# An antibody Fv against *Caulobacter* riboflavin kinase, mutant by mutant

## The starting design and how it sat

The target was riboflavin kinase from *Caulobacter*, possibly only one domain of it. The enzyme makes FMN from riboflavin and ATP.

Target sequence: MRVIVGVVARGLQLGRQLGFPTANIPLAEEPPVRTGVYVVRSRLADGRAFFGVASVGCNPTIPKTAPVLEVWLFDFDEDIYDQMLSTELLAYLRPEEQFASVTALIDQVFADAEEARRYCKDHDLRLT

The binder was an antibody Fv, a paired VH and VL. The prefixes H: and L: mark its heavy and light chains, each numbered sequentially; residues without a prefix belong to the target.

Starting binder, VH and VL: VH: EVQLQESGPSLVKPSQTLSLTCSVTGDSITSDFWSWIRKFPGNKLEYMGYINSNGNTFYHPSLKSRISITRDTSKNQHYLQLSSVTTEDTATYYCANFTLSYWGEGTLVTVSA VL: DIVLTQSPATLSVTPGDSVSLSCRASQSIKPSLHWYQQKSHESPRLLIKYANQLMSGIPSRFSGSGSGTDFTLSINSVETEDFGMYFCQQAFDLNRTFGGGTKLEIK

Here is the predicted structure of the unmutated complex.
Amino acid sequence: MRVIVGVVARGLQLGRQLGFPTANIPLAEEPPVRTGVYVVRSRLADGRAFFGVASVGCNPTIPKTAPVLEVWLFDFDEDIYDQMLSTELLAYLRPEEQFASVTALIDQVFADAEEARRYCKDHDLRLT
Amino acid sequence: EVQLQESGPSLVKPSQTLSLTCSVTGDSITSDFWSWIRKFPGNKLEYMGYINSNGNTFYHPSLKSRISITRDTSKNQHYLQLSSVTTEDTATYYCANFTLSYWGEGTLVTVSA
Amino acid sequence: DIVLTQSPATLSVTPGDSVSLSCRASQSIKPSLHWYQQKSHESPRLLIKYANQLMSGIPSRFSGSGSGTDFTLSINSVETEDFGMYFCQQAFDLNRTFGGGTKLEIK
């Protein structure tokens, strides 16, 4: 189990641009984990915790950028830019995929969230 | 379980603004993007647009000058406004999620003098 | 807009028959096509997403096939509960257009 700790960065975020209230955490040039989509549990600086989905990868539109952890926390829609976020990677859901359209990409994000919620329920995971 | 229910006036006069509410229960509206669809007499379905989790919208180009989709997260509701209606806007109006896998029951709105 | 043409407009069948409904797109939408059923006085029900992915709770007698521009919904051994309207819908772009529908009715 890997825990990624970092400060939530401002800037262009694919998930944000599509309309998801995601948080971005810059990673080292070599990502510490396999790229793809994960079930996560994140903890804010104030101690509150939330389940979510996250992606680890690079923005293919911006060449040679460092990879990013982009996290969508369930039941959470607060501005946490410049705050610390501690994120446990609970399960690997899938590799990065190319999508035929923006609609297909958004649909897949919702499918990932549904699978993540099911994973947390099936494994009796708790936020505390 | 997520449930969607449309509400609003069933009769609107030409040139007025059609206003509908979609009430969502069983989940927070911040957990999905929310769509409006209408079905005309004769079984023609038209996708009207959506509002995303950040409050930004996409509208069908043919409606762009007349449509507004908004939300109130504290009431767990989202709304459709369609201005300057004509009798051609008579339809059954549905709300749905982004993928269109959950639909409300629909509400018939008649535009008539 | 991407135009979806459904054929036939009406299918009259006896319960137990197997049928195929056609949806043709004006451009490639591969494989971004969904199928819906709508019975009288009900809301549309998503049957199949992305051409061939059967939704949970939908009977296995429903199946979908196709890619690009030509798509088919198949019902193996139609049951009385299957009568109603069937719509295809493209999910290739955000405009998301629907076909004109096929009415499946009892012969």
């Amino acid at each position: 189990m890997r825990v990624i700790v970092g400060v939530v960065a401002r800037g262009l975020q694919l998930g944000r641009q599509l309309g998801f209230p995601t948080a971005n955490i810059p990673l080292a040039e070599e990502p510490p984990v396999r790229t793809g989509v994960y079930v996560v549990r994140s903890r804010l600086a104030d101690g509150r915790a939330f389940f979510g989905v996250a992606s680890v990868g690079c923005n293919p539109t911006i060449p040679k950028t460092a990879p990013v952890l982009e996290v969508w926390l369930f039941d959470f829609d607060e501005d946490i830019y410049d705050q610390m976020l501690s994120t446990e990677l609970l399960a690997y859901l899938r590799p990065e995929e190319q999508f035929a359209s923006v609609t297909a990409l958004i649909d897949q994000v919702f499918a990932d969230a549904e699978e993540a919620r099911r994973y947390c329920k099936d494994h009796d995971l708790r936020l505390t | 379980e997520v449930q969607l229910q449309e509400s609003g006036p069933s009769l609107v006069k030409p040139s007025q603004t059609l206003s509908l509410t979609c009430s969502v229960t069983g989940d927070s509206i911040t957990s999905d993007f929310w769509s409006w669809i209408r079905k005309f007499p004769g079984n023609k379905l038209e996708y009207m647009g959506y509002i995303n989790s950040n409050g930004n919208t996409f509208y069908h180009p043919s409606l762009k000058s007349r449509i507004s989709i908004t939300r109130d997260t504290s009431k767990n509701q989202h709304y459709l406004q369609l201005s300057s209606v004509t009798t051609e806007d008579t339809a059954t109006y549905y709300c749905a999620n982004f993928t269109l896998s959950y639909w409300g029951e629909g509400t018939l709105v008649t535009v008539s003098a | 807009d991407i135009v979806l043409t459904q054929s036939p407009a009406t299918l009259s069948v006896t319960p137990g028959d197997s049928v195929s409904l056609s949806c043709r797109a004006s451009q490639s939408i591969k494989p971004s096509l969904h199928w819906y059923q709508q019975k009288s006085h009900e809301s549309p029900r998503l049957l199949i997403k992305y051409a061939n992915q059967l939704m949970s709770g939908i009977p296995s007698r429903f199946s979908g096939s196709g890619s690009g521009t030509d798509f088919t919904l198949s019902i193996n051994s139609v049951e009385t509960e299957d009568f109603g309207m069937y719509f295809c819908q493209q999910a290739f772009d955000l405009n998301r257009t629907f076909g004109g529908g096929t009415k499946l009715e009892i012969k």

Structures and changes in binding alike were computed, never measured.

In the starting model, the heavy chain covered a largely greasy patch. H:F33 in CDR-H1 sat against G19, F20, I106 and F110, while H:F98 in CDR-H3 lay against T103, I106, D107 and F110. In CDR-H2, H:S53 and H:N54 paired with G19 backbone to backbone, and the H:N54 side chain also hydrogen-bonded to the backbone of G19 and F20. H:T99 and L:Y50 each hydrogen-bonded to D107. CDR-L3 added backbone hydrogen bonds to S101 and T103. One awkward feature was H:D27, an acid close to the acidic D75.

This design was the first baseline. Each mutant below was built on the best design so far.

## H:S53Y with H:T99P

This mutant put tyrosine in CDR-H2 and proline in CDR-H3. Its predicted affinity for the target was far lower than the baseline's, so the baseline stood.

H:S53 had paired with the G19 backbone and touched P21; H:T99 had hydrogen-bonded to D107. The model gave no trustworthy placement for either replacement. Proline has no side-chain group that can hydrogen-bond, so losing the link to D107 may have contributed, but the two effects could not be separated.

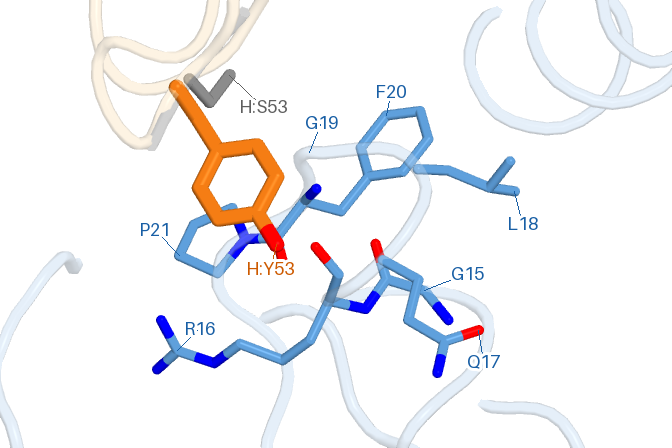
H:S53Y laid onto the earlier design's pose, with the old side chain in gray, the new one in orange and target residues including G19, F20 and P21 in blue. In every panel, a dashed line is a polar contact in that particular model; the discussion ignores those that don't recur across predictions.

## H:F33Q with H:S53R

Here glutamine replaced an aromatic in CDR-H1, and arginine replaced the small serine in CDR-H2. The interface was predicted to be far worse than the baseline's, and neither substitution was kept.

H:F33 had been wedged among G19, F20, I106 and F110, and H:S53 had sat beside G19 and P21. No reliable new arrangement emerged for either. A polar glutamine probably suited that greasy surroundings poorly, though the arginine may have shared the blame.

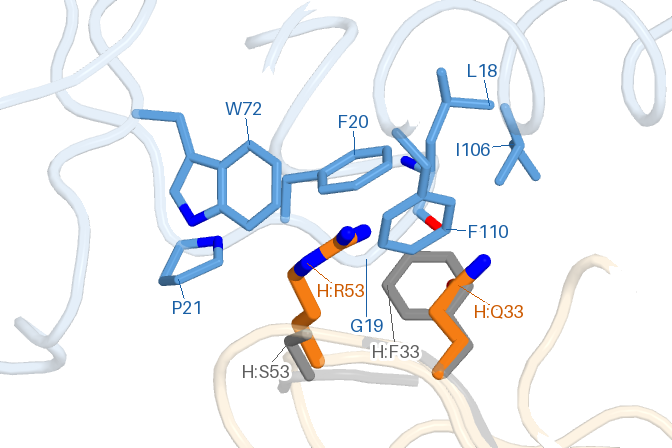
H:F33Q and H:S53R laid onto the earlier design's pose, near target residues G19, F20, P21, I106 and F110.

## H:T30D with H:S31H

Both substitutions fell in CDR-H1, at positions that only grazed the target. The verdict was strongly destabilizing for predicted binding, and the baseline was unchanged.

This time the model did show contacts. H:H31 gained a hydrogen bond to D75, but H:D30 placed a negative charge near the equally negative D77, a likely source of repulsion. Elsewhere, H:S53 and H:N54 lost their backbone pairing with G19, and H:S53 left P21. New hydrogen bonds from H:N52 to the L18 backbone and from the L:L94 backbone to T103 did not offset the predicted loss.

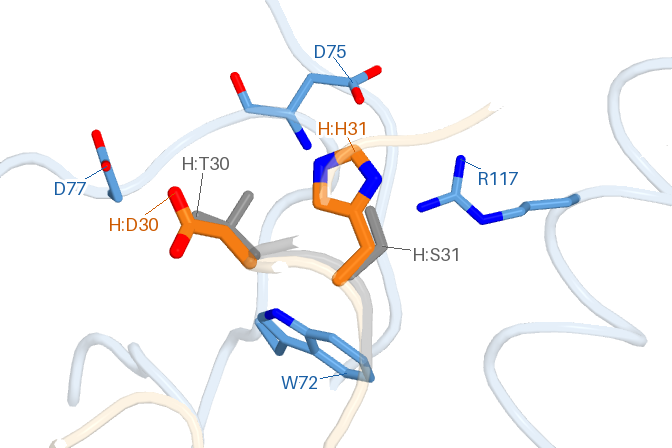
H:T30D and H:S31H, with target residues W72, D75, D77 and R117.

## H:D32N with H:F98M

This mutant removed a charge in CDR-H1 and exchanged an aromatic for methionine in CDR-H3. If tested, it would be expected to come out far behind the baseline, which therefore remained in place.

H:D32 had rested on F110, and H:F98 had spanned T103, I106, D107 and F110. Neither new side chain could be placed with confidence. Methionine is greasy but not aromatic, so the loss of the ring was a plausible cause; the pair alone could not prove it.

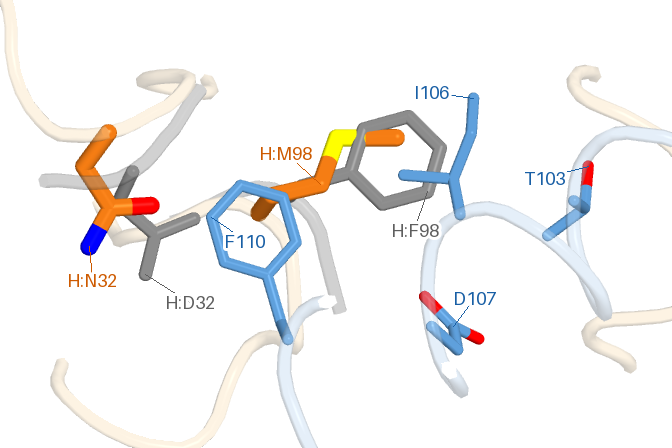
H:D32N and H:F98M, with target residues T103, I106, D107 and F110.

## H:Y50G with H:N54F

Both changes were in CDR-H2: a tyrosine cut back to glycine, and an asparagine enlarged to phenylalanine. The call was binding well down, as predicted, and the baseline carried on.

H:Y50 had only brushed I106. H:N54 had been far busier, packing on G19 and hydrogen-bonding around G19 and F20. The model could not settle the mutant's contacts. The bulky ring may have fitted poorly at 54, but the paired glycine kept that tentative.

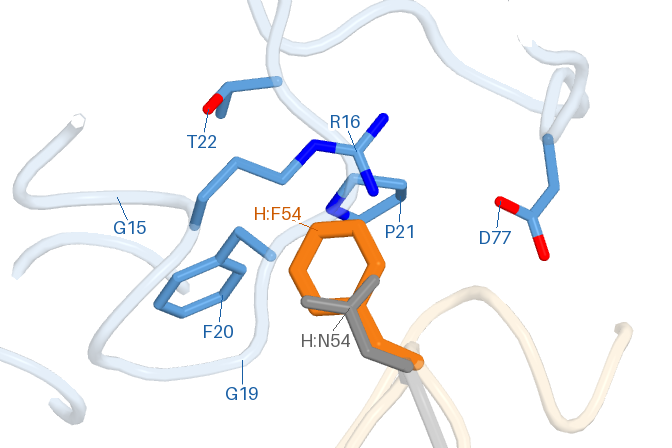
H:N54F laid onto the earlier design's pose, near target residues R16, G19, F20 and P21.

## H:D32N with H:T99S

The asparagine at H:32 returned, now paired with a serine at H:99. Honestly, this mutant looked like an improvement in the predictions, a plain one, and it became the new baseline.

H:N32 still packed on F110, now without the negative charge. H:S99 kept the hydrogen bond to D107 but gave up the packing that threonine had made there. L:Y50 also stopped packing on D107. Since the contact list barely grew, it did not explain the gain. Removing an acid from a surface that includes D75 and D107 may have helped, but the two substitutions were never separated.

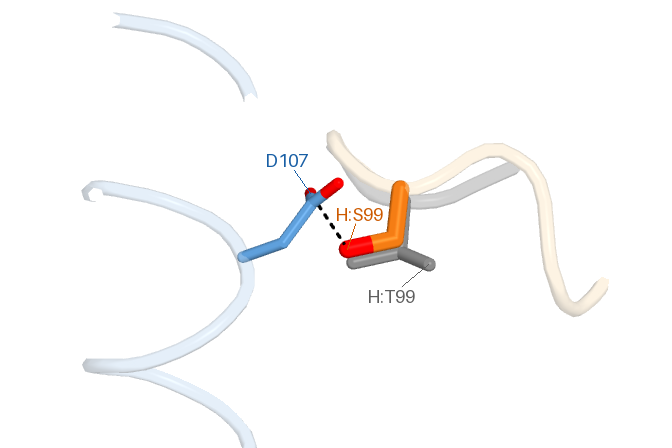
H:T99S, with target residue D107.

## L:L94I with L:R96I

Attention moved to CDR-L3, where isoleucine went in at two positions. Predicted affinity was lower than the baseline's, and both substitutions were dropped.

L:L94 and L:R96 had each made only slight contact with T103. L:I94 did much the same, while L:I96 had no lasting contact with the target. These small changes did not fully account for the result, nor did they show which substitution mattered more.

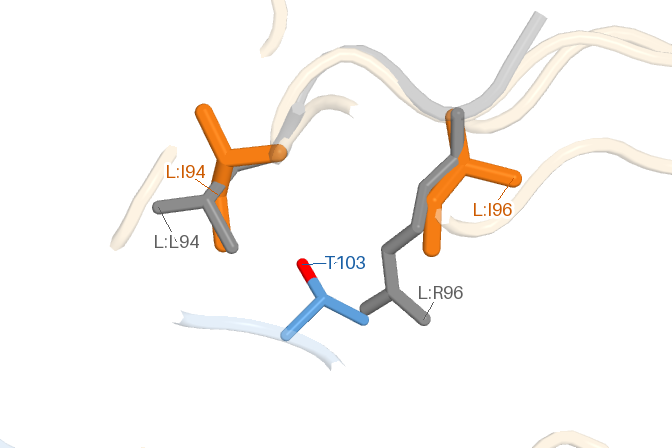
L:L94I and L:R96I, with target residue T103.

## L:S32M with L:L94H

This mutant placed methionine in CDR-L1 and histidine in CDR-L3. Its interface was likely worse than the baseline's, by prediction, so the baseline held.

On paper both side chains gained: L:M32 now rested on A100, where serine had merely skimmed S101, and L:H94 sat more firmly against T103. Across the interface, however, H:N54 lost its side-chain hydrogen bond to the F20 backbone. That loss may have outweighed the added packing.

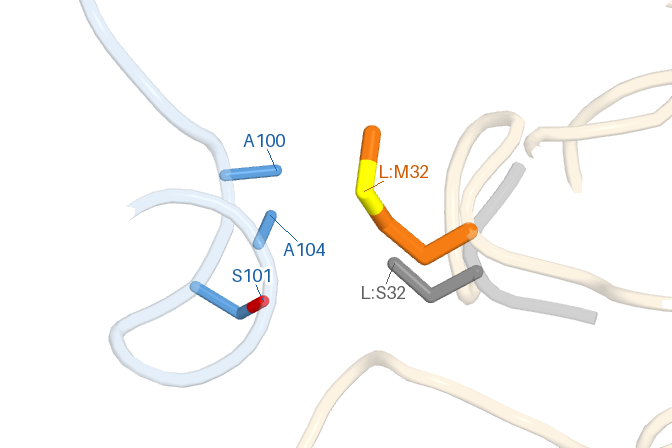
L:S32M, with target residues A100, S101 and A104.

## H:S53A with L:Y50S

Here two side chains were trimmed, one in CDR-H2 and one in CDR-L2. The verdict was neutral for predicted binding, and the baseline was retained.

H:A53 kept the backbone pairing with G19 but lost the contact with P21. L:S50 made no stable contact, giving up both the packing on A104 and the hydrogen bond to D107. Either these contacts were worth little in the model, or one substitution offset the other.

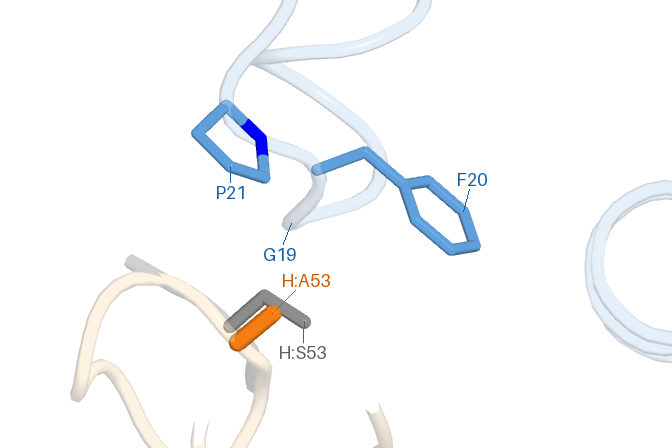
H:S53A, with target residues G19, F20 and P21.

## H:N52V with L:Y50R

This mutant brought valine into CDR-H2 and arginine into CDR-L2. If tested, it should come out far behind the baseline, according to the predictions, and nothing was carried forward.

H:N52 had packed on G19, and L:Y50 had touched A104 and hydrogen-bonded to D107. The replacements had no dependable placement. Arginine's charge is opposite to that of D107, so simple charge did not explain the drop; the cause stayed open.

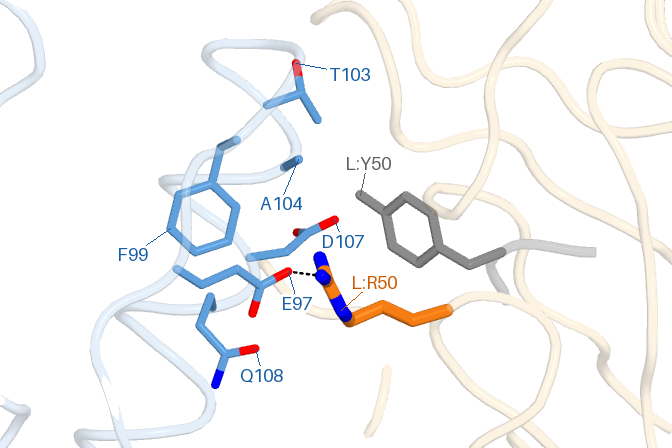
L:Y50R, with target residues including T103, A104 and D107.

## H:S31A with H:F33Y

Two CDR-H1 positions changed: serine to alanine, and phenylalanine to tyrosine. The call was binding far down, again a prediction, and the baseline kept its place.

H:S31 had made only glancing contacts, whereas H:F33 had packed on L18, G19, F20, I106 and F110. The model left the new contacts unresolved. Tyrosine keeps the ring but adds a polar hydroxyl, which may have been unwelcome in such greasy company. The alanine could not be excluded as a contributor.

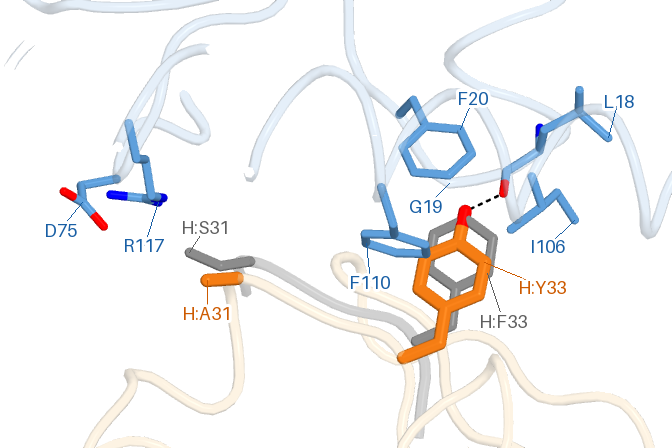
H:F33Y and H:S31A, with target residues including L18, F20, I106 and F110.

## H:S53I with L:F92L

Isoleucine went into CDR-H2 and leucine into CDR-L3. Honestly, the mutant looked like an improvement, plainly so in the predictions, and it became the baseline.

H:I53 kept the backbone pairing with G19 and reached F20, P21 and W72, where serine had touched only P21. Its larger greasy side chain probably suited those neighbors. L:L92 made a backbone hydrogen bond to S101, where L:F92 had made only light contacts. H:N54 gained a hydrogen bond to the R16 backbone, while H:F33 lost L18. The share owed to each substitution remained unknown.

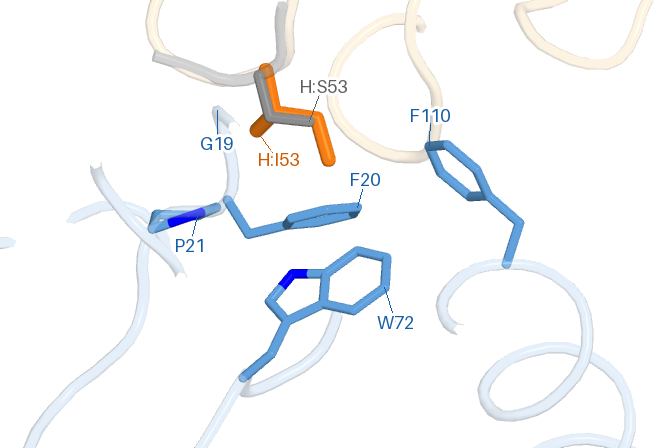
H:S53I, with target residues G19, F20, P21 and W72.

## H:Y50N with H:N54M

Two CDR-H2 positions changed again, this time to asparagine and methionine. Predicted affinity was similar to the baseline's, so the mutant was not adopted.

H:N50 made no steady contact. H:M54 lost the side-chain hydrogen bonds to the backbones of R16, G19 and F20, but kept the backbone pairing with G19 and spread onto F20 and P21. H:F33 regained L18, while L:L92 lost its hydrogen bond to S101 and L:L94 its packing on T103. Greasy contact may have made up for the lost polar ones.

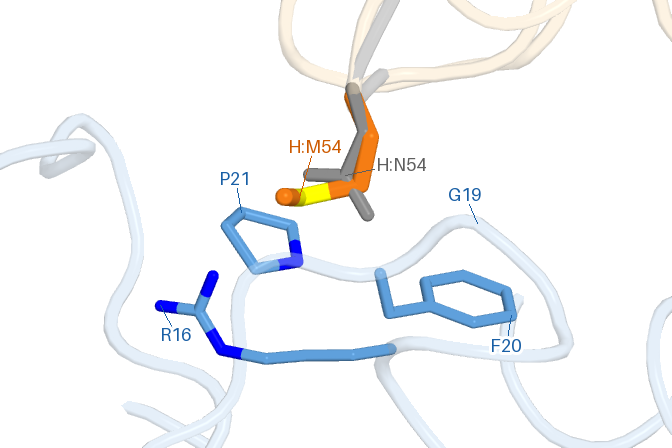
H:N54M, with target residues R16, G19, F20 and P21.

## H:F33Q with H:F98L

This mutant replaced both central aromatics of the heavy chain. Its interface was likely far worse than the baseline's, by prediction, and the baseline survived.

H:F33 and H:F98 had met on I106 and F110, with H:F98 also covering T103 and D107. Neither new side chain found a credible position. Losing two rings at once probably stripped the greasy core, though the individual costs were not resolved.

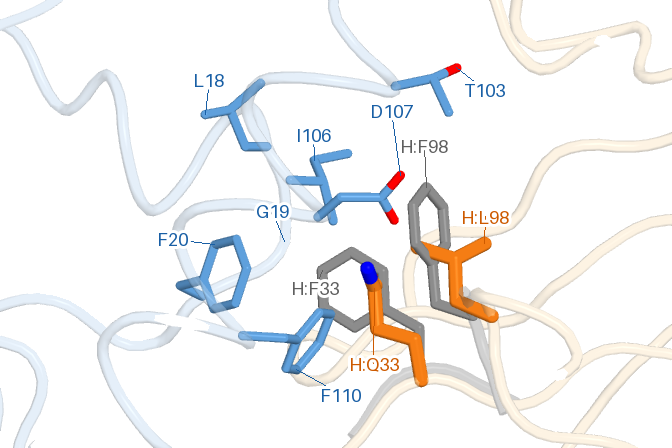
H:F33Q and H:F98L laid onto the earlier design's pose, with target residues including G19, F20, I106 and F110.

## The final design

The best design carried H:D32N, H:T99S, H:S53I and L:F92L, and was predicted to bind far better than the start.

Final binder, VH and VL: VH: EVQLQESGPSLVKPSQTLSLTCSVTGDSITSNFWSWIRKFPGNKLEYMGYININGNTFYHPSLKSRISITRDTSKNQHYLQLSSVTTEDTATYYCANFSLSYWGEGTLVTVSA VL: DIVLTQSPATLSVTPGDSVSLSCRASQSIKPSLHWYQQKSHESPRLLIKYANQLMSGIPSRFSGSGSGTDFTLSINSVETEDFGMYFCQQALDLNRTFGGGTKLEIK

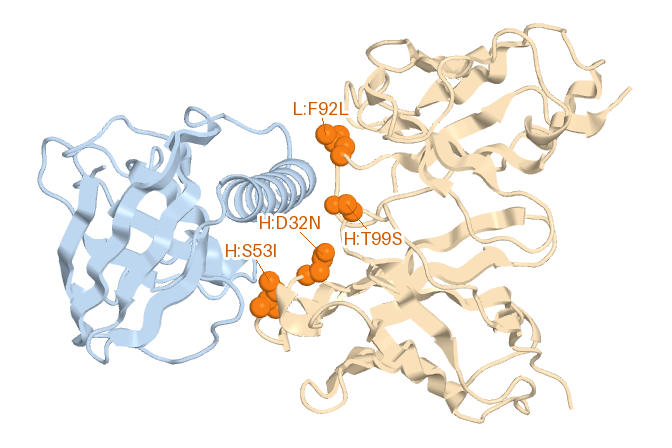
The whole final complex, with the target in pale blue, the binder in pale orange and the side chains that differ from the start as orange spheres.

## What this target wants from a binder

The predictions favored an aromatic core on the heavy chain. H:33 should stay phenylalanine: every mutant with glutamine or tyrosine there fell far behind, though always with a partner substitution. H:98 likewise favored phenylalanine over methionine or leucine, with the same caution.

At H:53, the predictions favored a mid-sized greasy side chain facing F20, P21 and W72. Alanine was tolerated, while the mutants with tyrosine or arginine did badly. Backbone pairing with G19 appeared in both successful mutants and is worth preserving. At H:54, asparagine or methionine looked workable; phenylalanine was doubtful.

Near D107, a small hydroxyl side chain at H:99 was favored over proline. Uncharged asparagine at H:32 was compatible with both gains, and adding an acid near D75 or D77 looked unwise. On the light chain, L:92 accepted leucine, and the changes tried at L:94 offered no benefit. L:50 tolerated serine in one pairing, but arginine there remained suspect. Most substitutions were tested in pairs, so these preferences are best read as leads to be separated one at a time.